Fitting a nanobody to an ankyrin repeat surface

This site, on an ankyrin repeat protein from Enterobacterales, posed a mixed chemical problem: its loops put exposed hydrophobic side chains right beside charged and polar ones. A binder had to cover the greasy groups without leaving their neighbours short of water or hydrogen bonds.

The target sequence: MSIILNKVKAFTNTKENRIEKLLFSNDIDLVKRVLITHPDINLNFINDEGKTALFGADYLKAEALINAGININAKDKDGNTALFFSDYMTSNLLLNKGANVNHRNNFGMTAIFRADRSKASLLIKAGARVNFKSHVDNTTALQMAYIRRDEAVMTVLIEAGADIHHNWRGYSAHAKAFMTTINERQAA

The starting nanobody: QVQLQESGGGLVQAGGSLRLSCAASERLFSTKSMGWFRQAPGREREFLAQINPSGDSTYYAESVKDRTTISRDNAKNTVYLEMNNLNADDTGIYFCAAYPTGPFGFIGDTSYWGQGTQVTVSS

Here is the predicted structure of the unmutated complex.
């Protein structure tokens, strides 16, 4: 209690230091204390990347910020939301609390474009569309997974209806070959 | 220089042309794709054109490809956007961006954005 209160007092005693910067701390007890002691805090405060404190927050911090009323769908400078950067458990929380699963950033990409297997499955269950094409070169999530050589994500996307025929620099041919391999493995 | 600086905006008559410049730091210019985007009030940011670091690959949004050219000048670390036959729908803030080369790398790799330059098309 007193150590955390002293940290809050020391920080707020300088005119150049905004109390909102404490929300970006990885110390959840400090963040919770600041939310209690400063109920009028600007939750929309952004860092140099245009990110609120919700970006990259673990489950407990995200829960505290959401309960305080932070904008779940705030965009950074690339048009990403916190859902783009969250781990599996935090992504589930964000989705349950109103994160837009199909939000497209400035490049036309959604959170599923770079998701790992477990997050991709979660996003699909939450209604993620799997066939959006990026604005910049018509890339899909399946093609990005192929370029990363992430067969687990490719499997999840194909099973959810990802278009194996969309051709970008020859990648549709590779997606067809991978689908044949999946079918052979499952039949064995 | 780690910033992107757009220039060349302003008022243009319908049917006219715009010619925008974006000066970049040498590091960004030599390692990142360079792109142009625009944003009308109340609208989402729209991709227009992209050029890779070597300059041998360009890509254009379908809606503007017939009247748009992106190019680069390696000596000046500058990328250019030319767009002809402007109409009122071309009004907006035009942004230069530098981002990982294709197919983008990963979302979350550092992208860089200029402050934007206003283009207004009047009839």

Numbering is sequential along each chain and follows no antibody scheme. All structures and outcomes here came from computation, and none was measured in an assay.

In the starting model, the nanobody's framework residues Phe37, Phe47 and Trp113 lay against the target loops carrying Phe107 and Val136, while its Glu44 paired with target Lys75. Its CDR2 and CDR3 loops supplied the other main contacts.

1. Changing tyrosine 99 to arginine and serine 111 to asparagine, both in CDR3, greatly weakened predicted binding. Tyr99 had covered target Phe107 and Val136, while Ser111 grazed target Asp78 and Phe107. The mutant could not be placed reliably, perhaps because a charge suited that hydrophobic patch poorly.

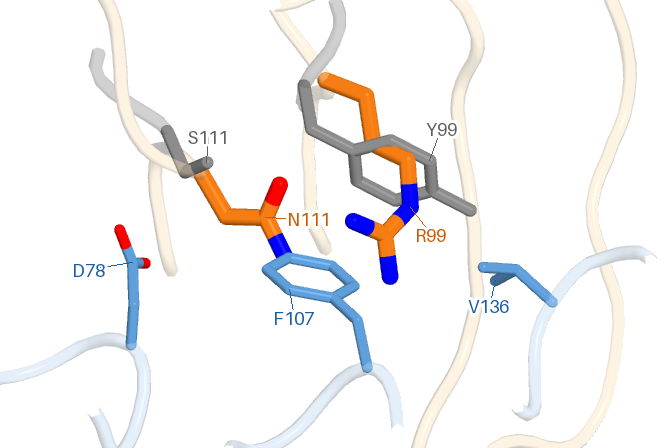
Tyrosine 99 to arginine and serine 111 to asparagine on the earlier pose, with old side chains gray, new ones orange, and target Asp78, Phe107 and Val136 blue. In every panel, a dashed line is a polar contact in that particular model; the text counts only contacts that most of the models share.

2. Given tyrosine 59 to asparagine in CDR2, the mutant was expected to surpass the starting design, and it became the current lead. The ring had rested on target Val136, whereas the smaller amide hydrogen bonded to the backbone of target His135 and Val136, probably satisfying exposed peptide groups. Nanobody Phe106 also gained contact with target Phe107.

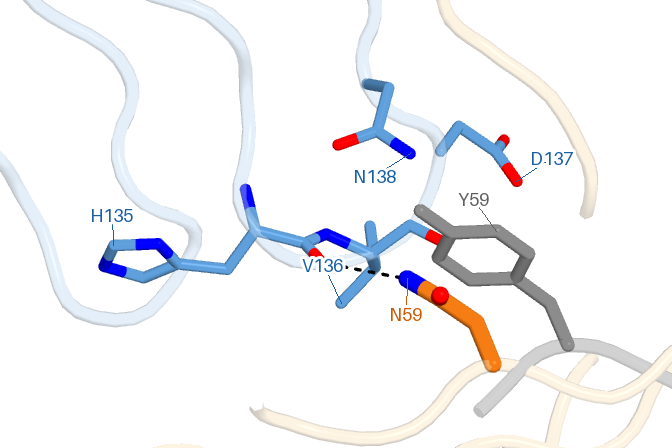
Tyrosine 59 to asparagine beside target His135, Val136, Asp137 and Asn138.

3. When it came to tyrosine 99 to arginine with serine 111 to arginine, modelled binding got far worse. No dependable pose emerged. Losing the ring over target Phe107 and Val136 and adding two long cations could both have hurt.

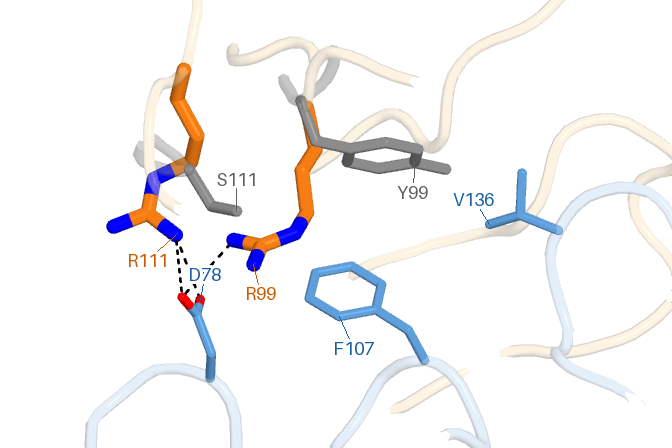
Tyrosine 99 and serine 111 to arginine, near target Asp78, Phe107 and Val136.

4. The consequence of tyrosine 99 to glycine was much weaker predicted binding, with no credible pose. This lone replacement removed the side chain spanning target Phe107 and Val136, suggesting that it anchored the complex, although glycine may also have loosened CDR3.

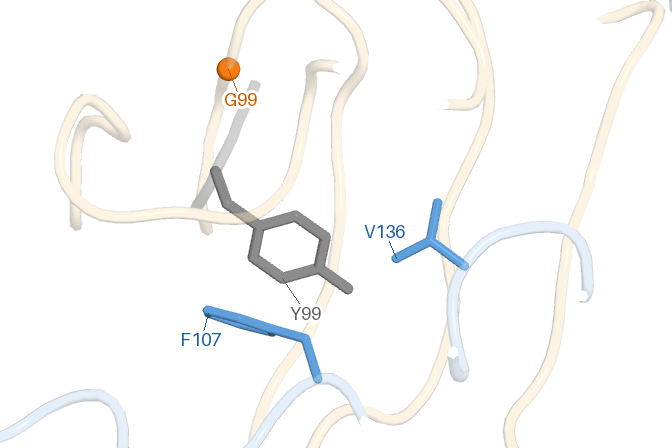
Tyrosine 99 to glycine opposite target Phe107 and Val136.

5. With tyrosine 99 to valine and aspartate 109 to glutamine, the mutant was expected to fall far short of the current lead. Asp109, in CDR3, had made no lasting contact, and the new pose was uncertain. Valine, though hydrophobic, may have been too short to span target Phe107 and Val136.

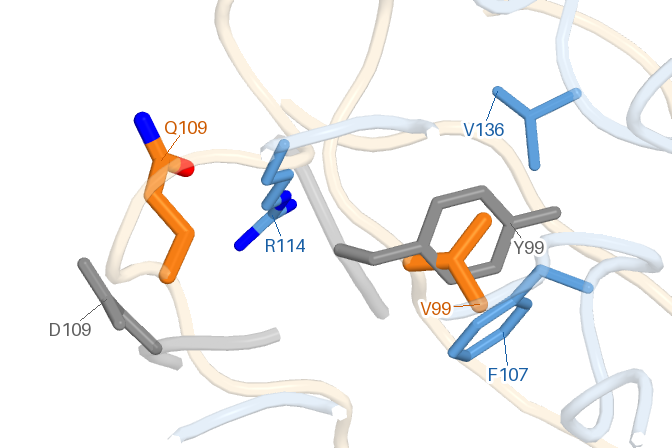
Tyrosine 99 to valine and aspartate 109 to glutamine, with target Phe107, Arg114 and Val136.

6. For tyrosine 99 to histidine with serine 111 to methionine, computed binding dropped sharply, leaving no trustworthy pose. Histidine offered the hydrophobic patch a smaller, more polar ring, and methionine may have crowded target Asp78.

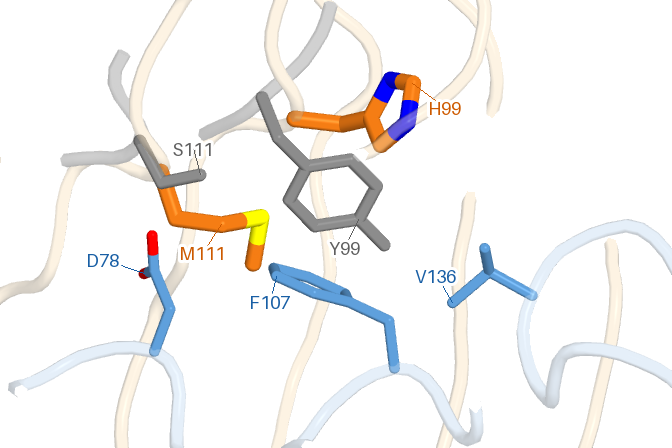
Tyrosine 99 to histidine and serine 111 to methionine on the earlier pose, near target Asp78, Phe107 and Val136.

7. Changing asparagine 59 to glutamate and isoleucine 107 to glutamine weakened predicted binding. Glu59 only grazed target Val136 and lost the backbone hydrogen bonds, plausibly because a carboxylate cannot donate them. In CDR3, Gln107 gave up isoleucine's contact with target Arg114. Nanobody Phe106 settled against target Phe84 and Arg114 without making up the loss.

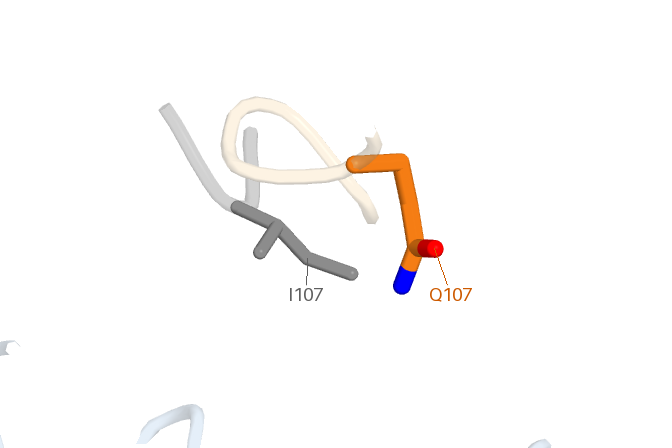
Isoleucine 107 to glutamine, with the old nanobody laid onto the new pose.

8. Given isoleucine 107 to leucine and aspartate 109 to alanine, the mutant was expected to roughly equal the current lead, and it was not kept. Leu107 touched target Arg114 more lightly, and nanobody position 109 remained without a steady partner, so its charge seemed dispensable in this pose.

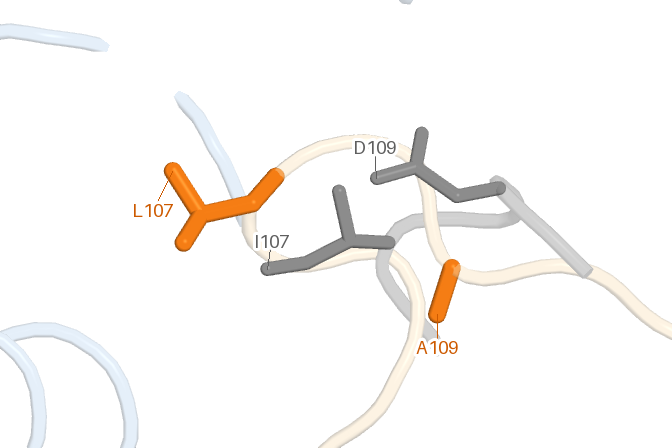
Isoleucine 107 to leucine and aspartate 109 to alanine, with the old nanobody laid onto the new pose.

9. As for serine 111 to glutamine alone, modelled binding got far worse. Serine had just brushed target Asp78 and Phe107, and the mutant had no reliable placement. That light contact may have marked a spot with little spare room.

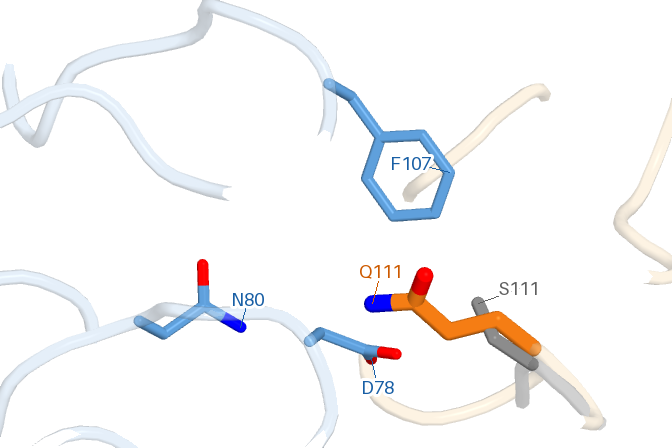
Serine 111 to glutamine on the earlier pose, beside target Asp78, Asn80 and Phe107.

10. Changing glycine 102 to arginine and isoleucine 107 to tryptophan strengthened predicted binding, and both CDR3 replacements entered the current lead. Gly102 had grazed target Asp137, while Arg102 found no steady partner. Trp107 kept the contact with target Arg114. A broad aromatic face suits arginine, but neither replacement was tried alone, so the credit stayed unassigned.

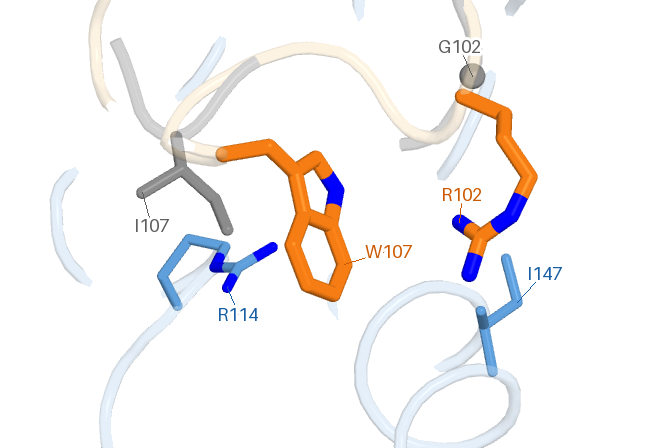
Glycine 102 to arginine and isoleucine 107 to tryptophan in the new pose, with target Arg114 and Ile147.

11. With phenylalanine 106 to glutamate and aspartate 109 to leucine, the mutant was expected to trail the current lead badly. Glu106 brushed target Arg114 as phenylalanine had, and Leu109 newly grazed target Asp78. Nanobody Ser111 and Trp113 even gained hydrogen bonds, to target Asp78 and the Lys77 backbone respectively. These contacts did not explain the loss.

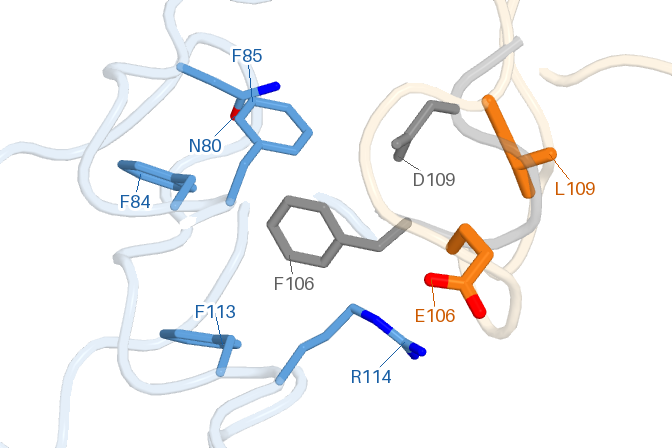
Phenylalanine 106 to glutamate and aspartate 109 to leucine, near target Phe84, Phe85, Phe113 and Arg114.

12. When it came to tyrosine 99 to methionine alone, computed binding fell steeply. Met99 still lay against target Phe107 but no longer against Val136, which suggested that covering half the patch was insufficient.

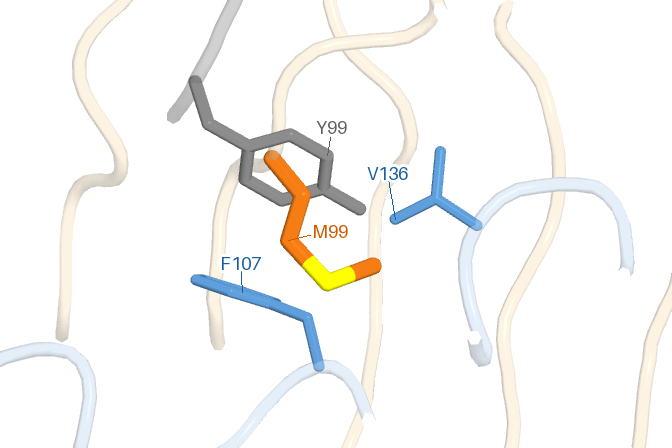
Tyrosine 99 to methionine beside target Phe107 and Val136.

13. The consequence of phenylalanine 106 to tyrosine and serine 111 to histidine was much weaker predicted binding. Both positions had made only glancing contacts. Tyr106 now met target Met109, Val136 and Asp137, His111 met target Asp78 and Phe107, and each hydrogen bonded to its aspartate. The added contacts did not account for the result, though bulk at nanobody position 111 was again a suspect.

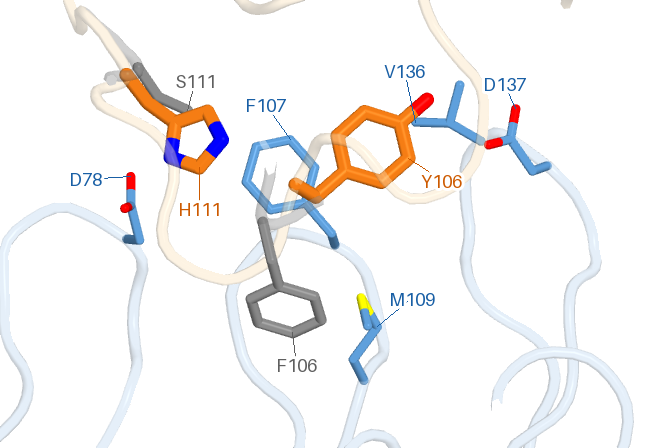
Phenylalanine 106 to tyrosine and serine 111 to histidine in the new pose, with target Asp78, Phe107, Met109, Val136 and Asp137.

14. Given tyrosine 99 to methionine and glycine 108 to aspartate, the mutant was expected to surpass the current lead, and it took over. The pose shifted, and Met99 reached target His135 as well as tyrosine's old partners, Phe107 and Val136. Nanobody Gln50 and Ser57 gained hydrogen bonds to target Asp137, while nanobody Arg45 left target Asn106. Asp108 had no steady target contact, yet it was the only difference from mutant 12, so it probably acted by reshaping CDR3.

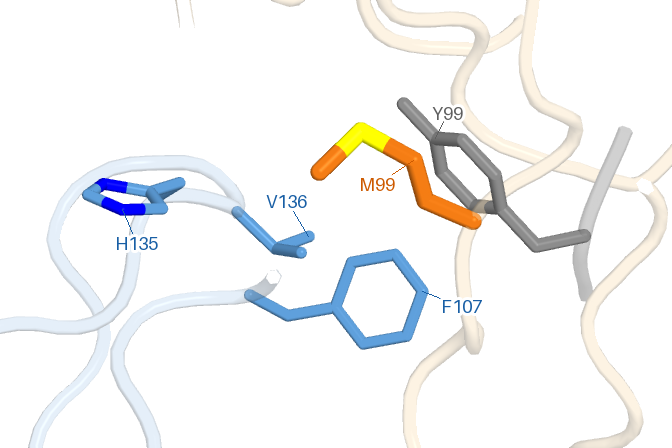
Tyrosine 99 to methionine among target Phe107, His135 and Val136.

15. For aspartate 109 to proline with serine 111 to asparagine, modelled binding got far worse, and the pose became uncertain. In the shifted lead, Asp109 had formed a salt bridge with target Arg114, and Ser111 had hydrogen bonded to target Asp78 while resting on Phe107. Proline removed the charge and restricted the backbone, and asparagine may not have fitted.

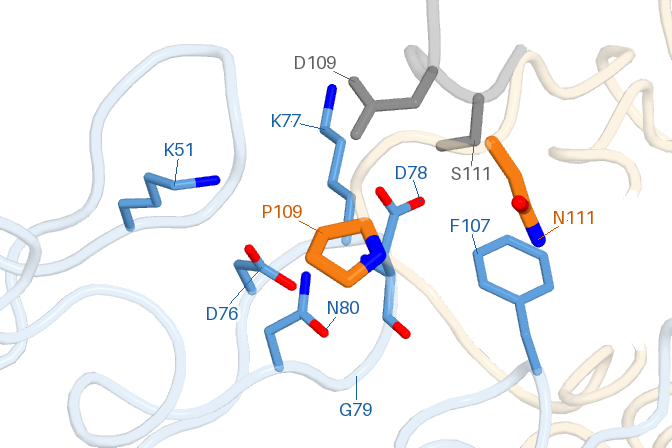
Aspartate 109 to proline and serine 111 to asparagine on the earlier pose, near target Lys77, Asp78 and Phe107.

16. Changing asparagine 52 to leucine in CDR2 greatly weakened predicted binding and left no convincing pose. Asn52 had only skimmed target Asp137, but a greasy group there may have disturbed the hydrogen bonding around that carboxylate.

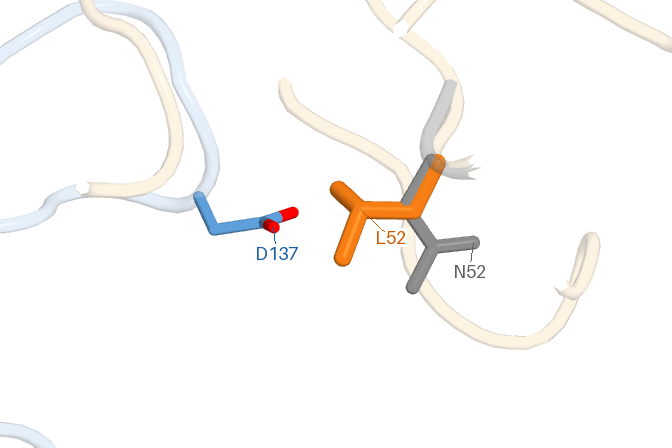
Asparagine 52 to leucine on the earlier pose, beside target Asp137.

17. With serine 57 to arginine and threonine 101 to leucine, the mutant was expected to fall far short of the current lead. Ser57 had hydrogen bonded to target Asp137, whereas Thr101 in CDR3 had no steady partner. Arginine may have been too long despite its complementary charge, but no reliable pose was available to check.

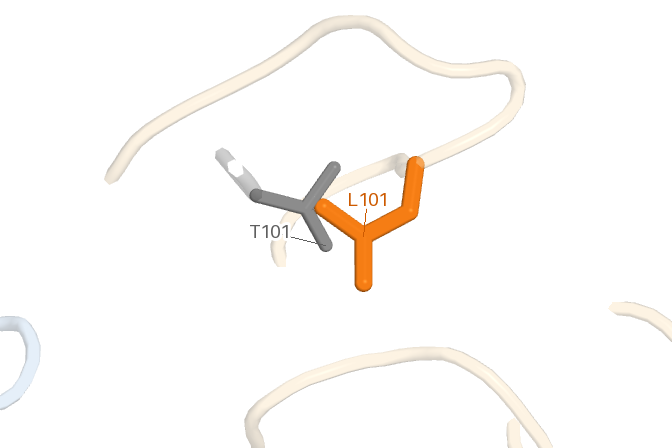
Threonine 101 to leucine, laid onto the earlier pose.

18. As for methionine 99 to serine, computed binding dropped sharply, without a dependable pose. A short polar side chain presumably could not fill the space methionine had occupied among target Phe107, His135 and Val136.

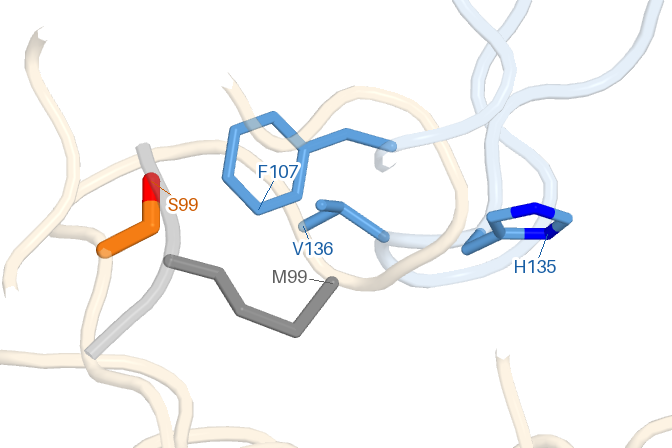
Methionine 99 to serine on the earlier pose, with target Phe107, His135 and Val136.

The best design overall was mutant 14, carrying Asn59, Met99, Arg102, Trp107 and Asp108. It was predicted to bind far better than the start, with moderate confidence in the modelled interface.

Its sequence: QVQLQESGGGLVQAGGSLRLSCAASERLFSTKSMGWFRQAPGREREFLAQINPSGDSTNYAESVKDRTTISRDNAKNTVYLEMNNLNADDTGIYFCAAMPTRPFGFWDDTSYWGQGTQVTVSS

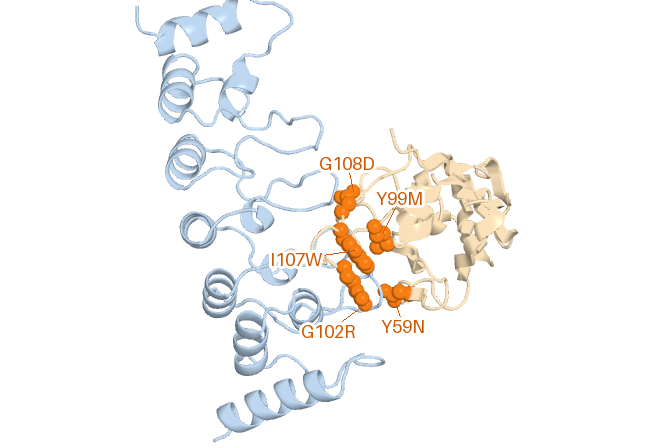
The whole final complex, with the target pale blue, the nanobody pale orange and side chains that differ from the start as orange spheres.

Above all, the predictions favored a sizeable hydrophobic side chain at nanobody position 99 that covered both target Phe107 and Val136. Tyrosine did this, and methionine did so only alongside Asp108. Framework Phe37, Phe47 and Trp113 added aromatic packing on the same loops, while CDR3 Arg102 and Pro103 ended up against the target helix bearing Met144, Ile147 and Arg148.

Around that core, the models favored compact hydrogen bonding groups: Asn59 for the target His135 backbone, Gln50 and Ser57 for target Asp137, and Ser111 for target Asp78. The nanobody's acidic Glu44 and Asp109 paired with target Lys75 and Arg114. The predictions argued against small or charged residues at nanobody position 99, anything bulkier than serine at 111, and leucine at 52. Replacing nanobody Phe106 or Ser57 also looked risky, although those changes were only tried in combination with others.